Client: The target is immunity protein Imm1 from Pseudonocardiaceae: MDEVDALVNRVLATSSEEAPVLMQLYVASDVHTQELSAGVVGDRGVLRYAGRDWFEGVCSLGEGRGGGEPLLYFYMDSDTEFPSNAEVPLDVVRQAIKDYLVADGARPTCVSWQPDH

The starting minibinder is: LKTLRVYPDLEGAERRRATGKLQGVAWKVKGPNVRAEIHRSGDRVYAHARMRDEDDEFYSVHAFFTVPLSLSAEEVIALAMRKLREALDEAKA

Backbone model:
């Protein structure tokens, strides 16, 4: 689990308030692995999950109100949009990645999810 | 313990951040059995997709390649989708 925290810290180091960073995660040993996307910046982040049971995808549901401007997280140098209410504390992002890995790619339950469009 | 596959490559992403340019473009491809994103940064393409095959088996695939700067968006998308399908075939082999 220290490896997950080291990964998150390394990705955070590449981010800025103007350029939050998105990574995509898969379980290395599983050819049918479901996918977890994790965006990080400052003390917060976003999550997206997709797989055989959620092919359309779901994203994190935080405490913010929806309807605002989309949040932009960058995969390399291109933006990816998240709902304005998707942001959660960074510690939730860390725990979600840990739970995903321990559960062999199952959807983390430490965060609430909303439909992804 | 268990290992994660992480995309994009962290070392490459760190080097790109140091140059300070965020000039990429991205496209989404949606179908009944495919959700793909194709990201282009200059001559580099970073494509990924989740796909279901004819047996309803789920796969996540990636394709990383270079293209001529003159290649149009439509041509990049078509090439990326071909490479993603090749990656699917390889995963099933």

What does the site look like?

Consultant: The binder's first strand pairs with the target backbone at Gln24 and Tyr26. Its first helix lies against target Arg10 and Thr14, a loop meets target Asp77, and later strands cover target His32, Glu35 and Phe55. All structures and effects on binding here are computed, not measured.

Client: What does proline in place of Ser60 do?

Consultant: It is predicted to strengthen binding. Serine's hydrogen bond to target Glu35 goes, but proline keeps the contact with target Tyr26 and adds Thr33, while binder His62 gains a hydrogen bond to that tyrosine. Packing may matter more than polarity at this spot on the fifth strand. This variant becomes the working design.

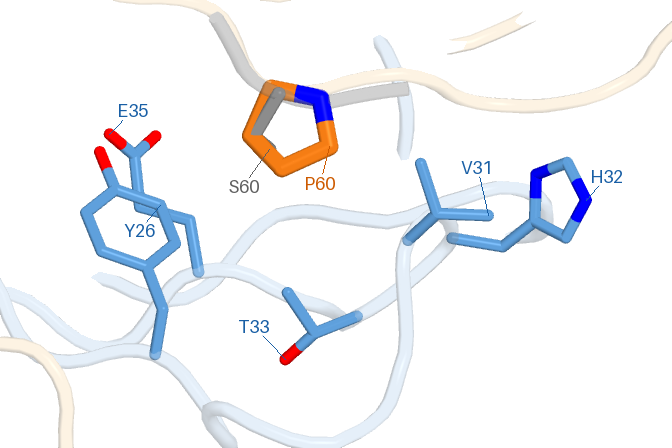
Proline (orange) in place of Ser60 (gray), with target residues including Tyr26, Thr33 and Glu35 in blue. These views use one predicted model apiece and draw its polar contacts as dashes; some don't hold up in repeat predictions, and the text doesn't count them.

Client: And isoleucine in place of Leu22, with aspartate in place of Lys30?

Consultant: The predicted effect is strongly negative. The loop leucine touches target Ala19, Phe74 and Asp77; isoleucine reaches only Asp77. Binder Lys30 just grazes target Glu56, which aspartate might repel. Either mutation could be responsible.

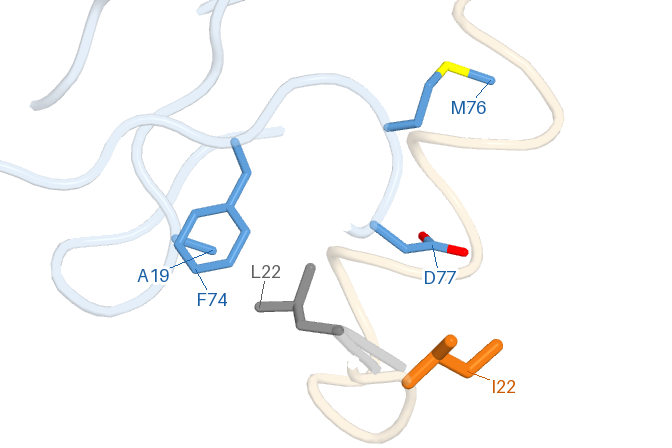
Isoleucine in place of Leu22, with target Ala19, Phe74 and Asp77.

Client: What about aspartate in place of Glu57, plus arginine in place of Tyr59?

Consultant: That is predicted to weaken binding. Both fifth-strand positions still touch target His32, but the shorter aspartate loses the salt bridge to target Arg52. Binder Arg50 also loses its bridge to target Glu35, so the pair may disturb the local charge network.

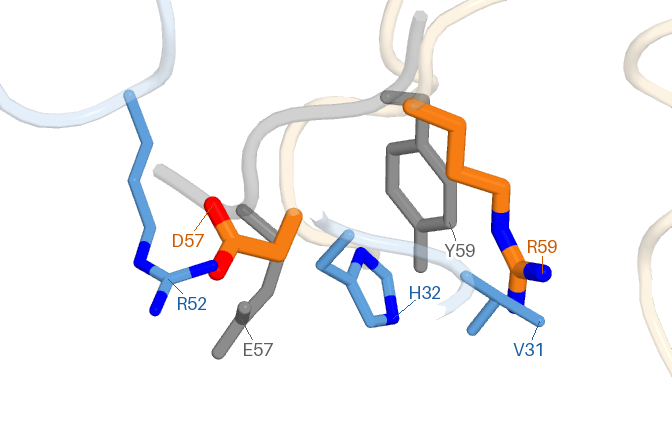
Aspartate in place of Glu57 and arginine in place of Tyr59, with target Val31, His32 and Arg52.

Client: Tyrosine in place of Leu10?

Consultant: It is predicted to be deleterious. This helix position leaves target Arg10 for Val11, Val21, Met23 and a hydrogen bond to the Leu22 backbone. Meanwhile binder Glu14 loses target Arg10 and Thr14, suggesting that the ring fits at its neighbor's expense.

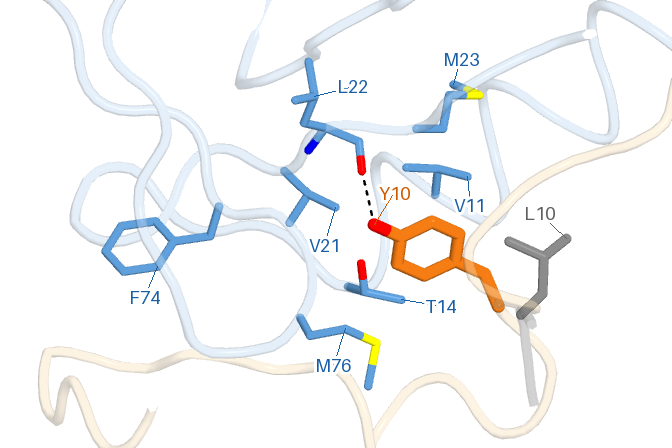
Tyrosine in place of Leu10, with target Val11, Val21, Leu22 and Met23.

Client: How about lysine in place of Arg16 and histidine in place of Lys30?

Consultant: Together they are predicted to weaken binding greatly. In the working design, the helix's Arg16 rests on target Met76 and forms a salt bridge with Asp77. The variant cannot be placed reliably on the target, so there are no new contacts to interpret.

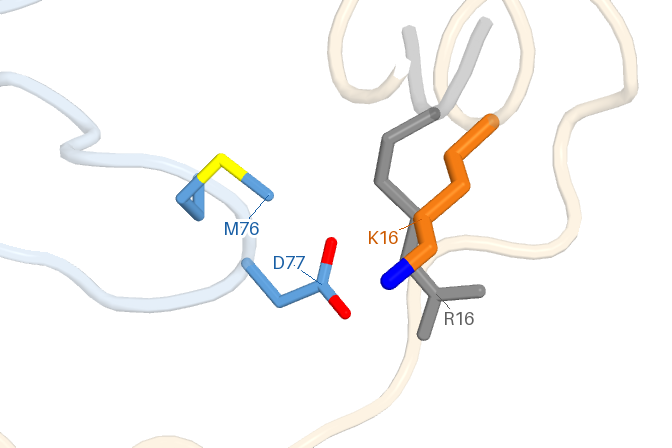
Lysine in place of Arg16, with target Met76 and Asp77.

Client: Glycine in place of the binder's Arg52?

Consultant: The predicted effect is sharply negative, and the binding arrangement becomes uncertain. Arginine lies against target Phe55. Glycine removes that side chain, and its flexibility may also loosen the fourth strand.

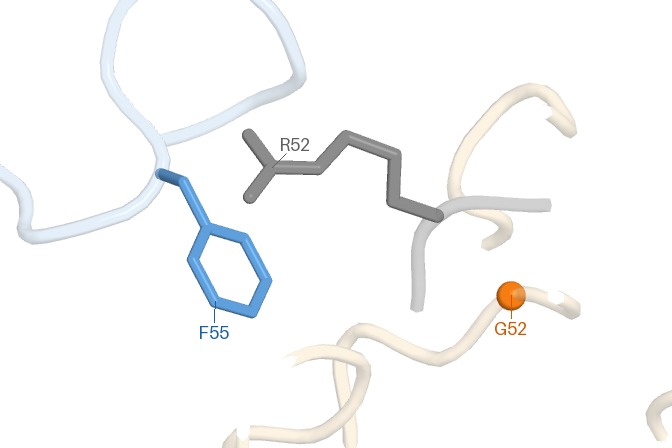
Glycine in place of binder Arg52, with target Phe55.

Client: What happens with leucine in place of Tyr7?

Consultant: It is predicted to be highly deleterious. Leucine keeps the strand pairing with target Gln24 and the packing against Tyr26, so its own contacts explain little. The damage may be indirect: binder Val6 loses target Met23, and binder His62 loses a hydrogen bond to target Gln24.

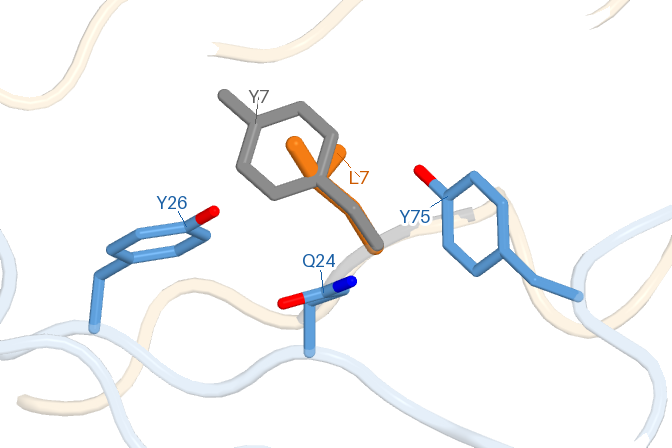
Leucine in place of Tyr7, with target Gln24, Tyr26 and Tyr75.

Client: Lysine in place of Leu10, with tryptophan in place of Tyr59?

Consultant: Binding is predicted to weaken substantially. The old residues touch target Arg10 and His32 respectively, and neither replacement holds a lasting contact. Binder Glu14 also loses its salt bridge to target Arg10. That arginine may repel lysine, though the mutations' effects cannot be separated.

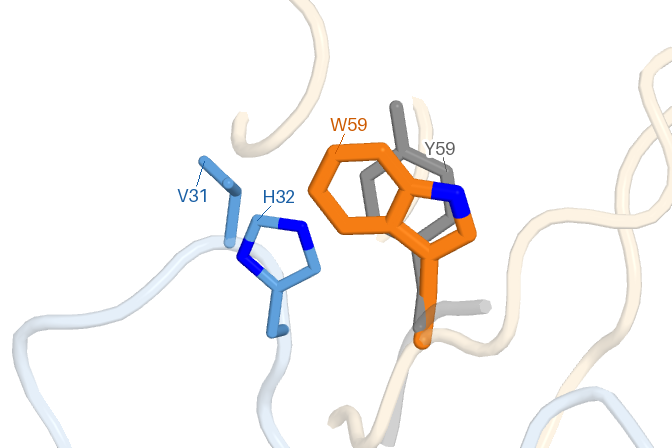
Tryptophan in place of Tyr59, with target Val31 and His32.

Client: And arginine in place of Glu14, with tryptophan in place of Arg40?

Consultant: The predicted effect is negative. Glutamate touches target Thr14 and pairs with Arg10; reversing its charge removes both contacts, a plausible cost. On the third strand, binder Arg40 only brushes target Ser78, and tryptophan finds no stable partner, though it could share the blame.

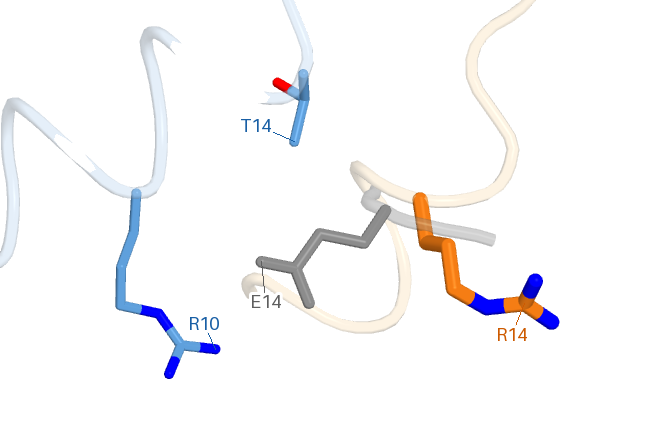
Arginine in place of Glu14, with target Arg10 and Thr14.

Client: Methionine in place of Leu1?

Consultant: This is predicted to be neutral. The terminal residue gives up target Glu3, while binder Lys2 picks up target Val102 and Asp104, perhaps compensating. The working design still carries only the Pro60 mutation.

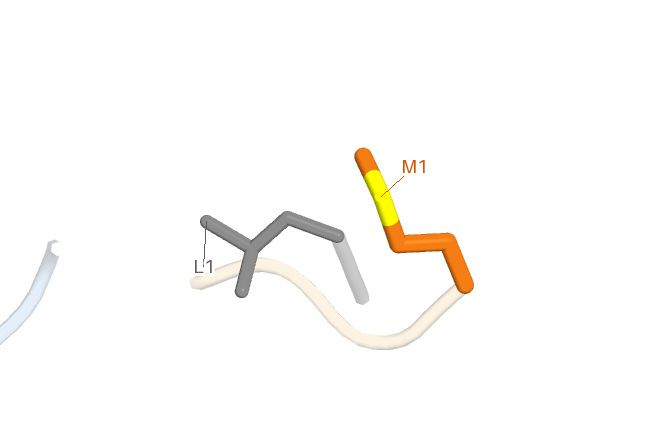
Methionine in place of Leu1, with the old binder laid onto the new pose and no target residue near enough to draw.

Client: What about valine in place of Pro8, with tyrosine in place of Met51?

Consultant: The predicted effect is strongly positive. Proline, just past the first strand, touches target Tyr75 and Met76. Valine instead meets the hydrophobic target pair Val11 and Met23, while binder Asp9 gains target Phe74 and Met76. Position 51, on the fourth strand, only skims target Phe55 either way. The contacts suggest useful repacking around valine, but neither mutation is tested alone. Both join the working design.

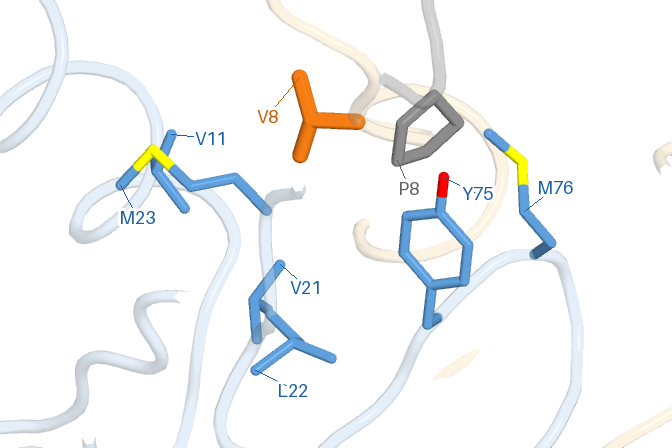
Valine in place of Pro8, with target Val11, Met23, Tyr75 and Met76.

Client: Lysine in place of Ala13, and leucine in place of Arg50?

Consultant: That variant is predicted to weaken binding severely. On the fourth strand, leucine still touches target Ala50 and Phe55, but cannot supply arginine's salt bridge to Glu35 or its hydrogen bonds to the Phe55 and Glu56 backbone. In the helix, lysine trades alanine's contacts with target Val21 and Phe74 for Thr14. Both losses may matter.

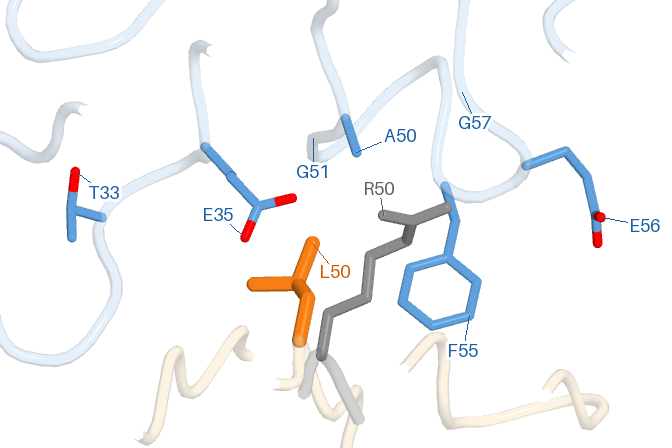
Leucine in place of Arg50, with target Glu35, Ala50, Phe55 and Glu56.

Client: Serine in place of Lys2?

Consultant: Predicted binding is essentially unchanged. Lysine forms a salt bridge with target Asp104 and a hydrogen bond to the Val102 backbone. Serine hydrogen-bonds to Asp104, which may suffice near the chain's end. The working design keeps lysine.

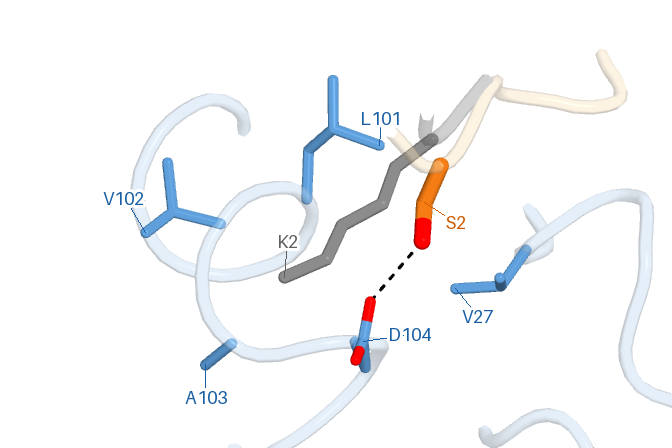
Serine in place of Lys2, with target Val102 and Asp104.

Client: How about lysine in place of Leu4, plus histidine in place of Phe58?

Consultant: The pair is predicted to be strongly deleterious, leaving no trustworthy model of the complex. Binder Leu4 sits against target Tyr100 and Leu101, and binder Phe58 nestles among target residues including Thr33, Gly51 and Phe55. More polar side chains probably suit one or both patches poorly.

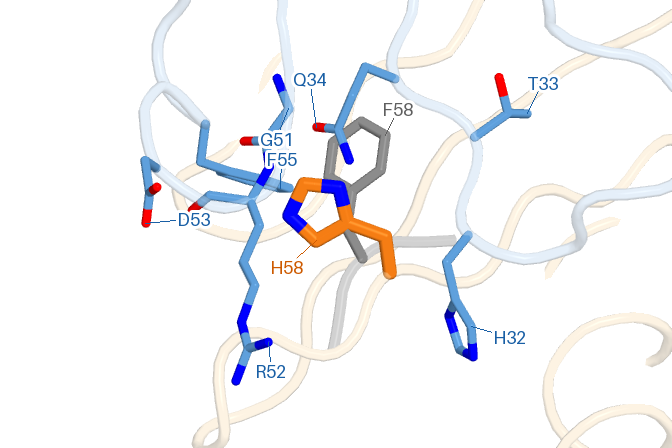
Histidine in place of Phe58, laid onto the earlier design's pose, with target Thr33, Gly51, Arg52 and Phe55.

Client: Phenylalanine in place of Asp9?

Consultant: The predicted effect is neutral. This loop position keeps target Phe74 and Met76 and adds Asp77, but the extra contact brings no evident gain. Aspartate stays.

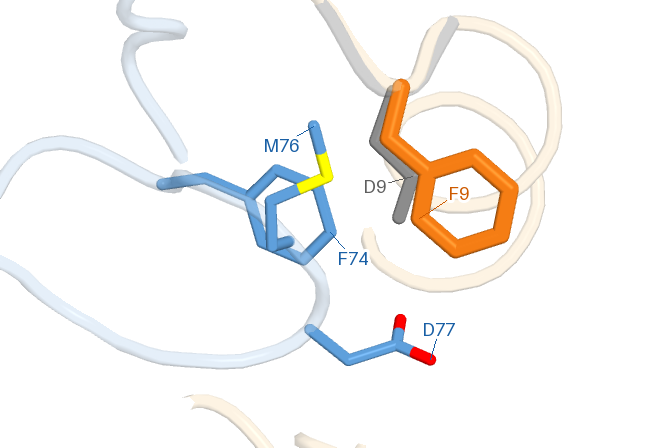
Phenylalanine in place of Asp9, with target Phe74, Met76 and Asp77.

Client: And isoleucine in place of the binder's Arg52?

Consultant: It is predicted to leave binding about the same, and is not carried forward. Isoleucine retains target Phe55 and also touches the target's own Arg52. Given the glycine result, this position seems to need packing or strand support more than charge.

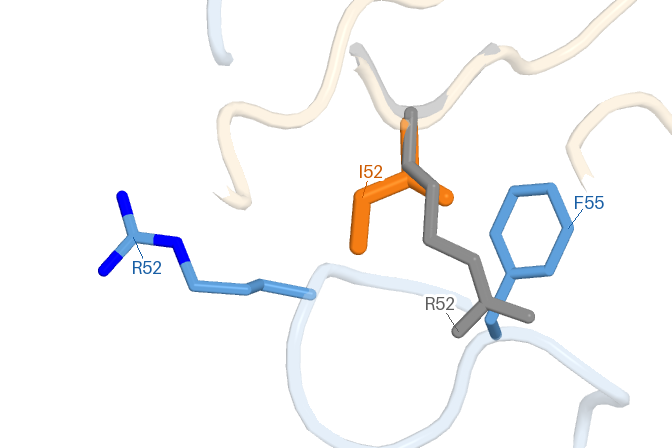
Isoleucine in place of binder Arg52, with target Arg52 and Phe55.

Client: Which design comes out best?

Consultant: The one with proline in place of Ser60, valine in place of Pro8 and tyrosine in place of Met51, predicted to bind far better than the start: LKTLRVYVDLEGAERRRATGKLQGVAWKVKGPNVRAEIHRSGDRVYAHARYRDEDDEFYPVHAFFTVPLSLSAEEVIALAMRKLREALDEAKA

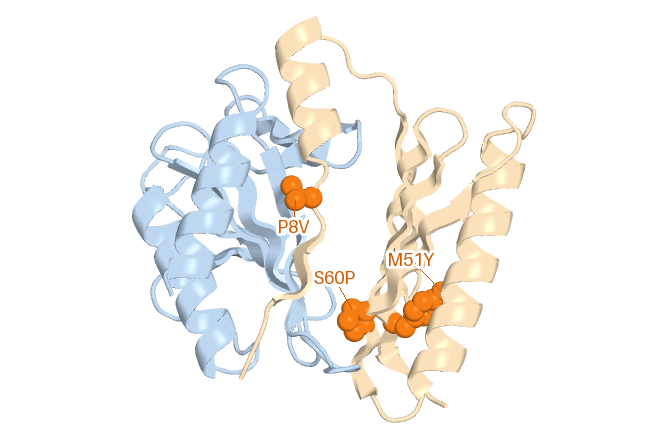
The final complex, with the target pale blue, the binder pale orange and the mutated side chains as orange spheres.

Client: So what does this target want from a binder?

Consultant: The predictions favor a first strand paired with the target backbone, carrying hydrophobic Leu4 and aromatic Tyr7. They favor Val8, alongside Tyr51, with the valine against target Val11 and Met23. Around target Glu35 and Phe55, they favor binder Arg50 for its salt bridge and hydrogen bonds, aromatic Phe58, compact Pro60 and a side chain that can pack at position 52. Binder positions 1, 2 and 9 look more tolerant.

In the binder, they argue against glycine at 52, leucine at 7 and tyrosine at 10. Less certainly, since the evidence comes from paired mutations, they favor keeping Ala13, Glu14, Arg16, Leu22, Glu57 and Tyr59, and avoiding lysine at hydrophobic positions 4 and 10.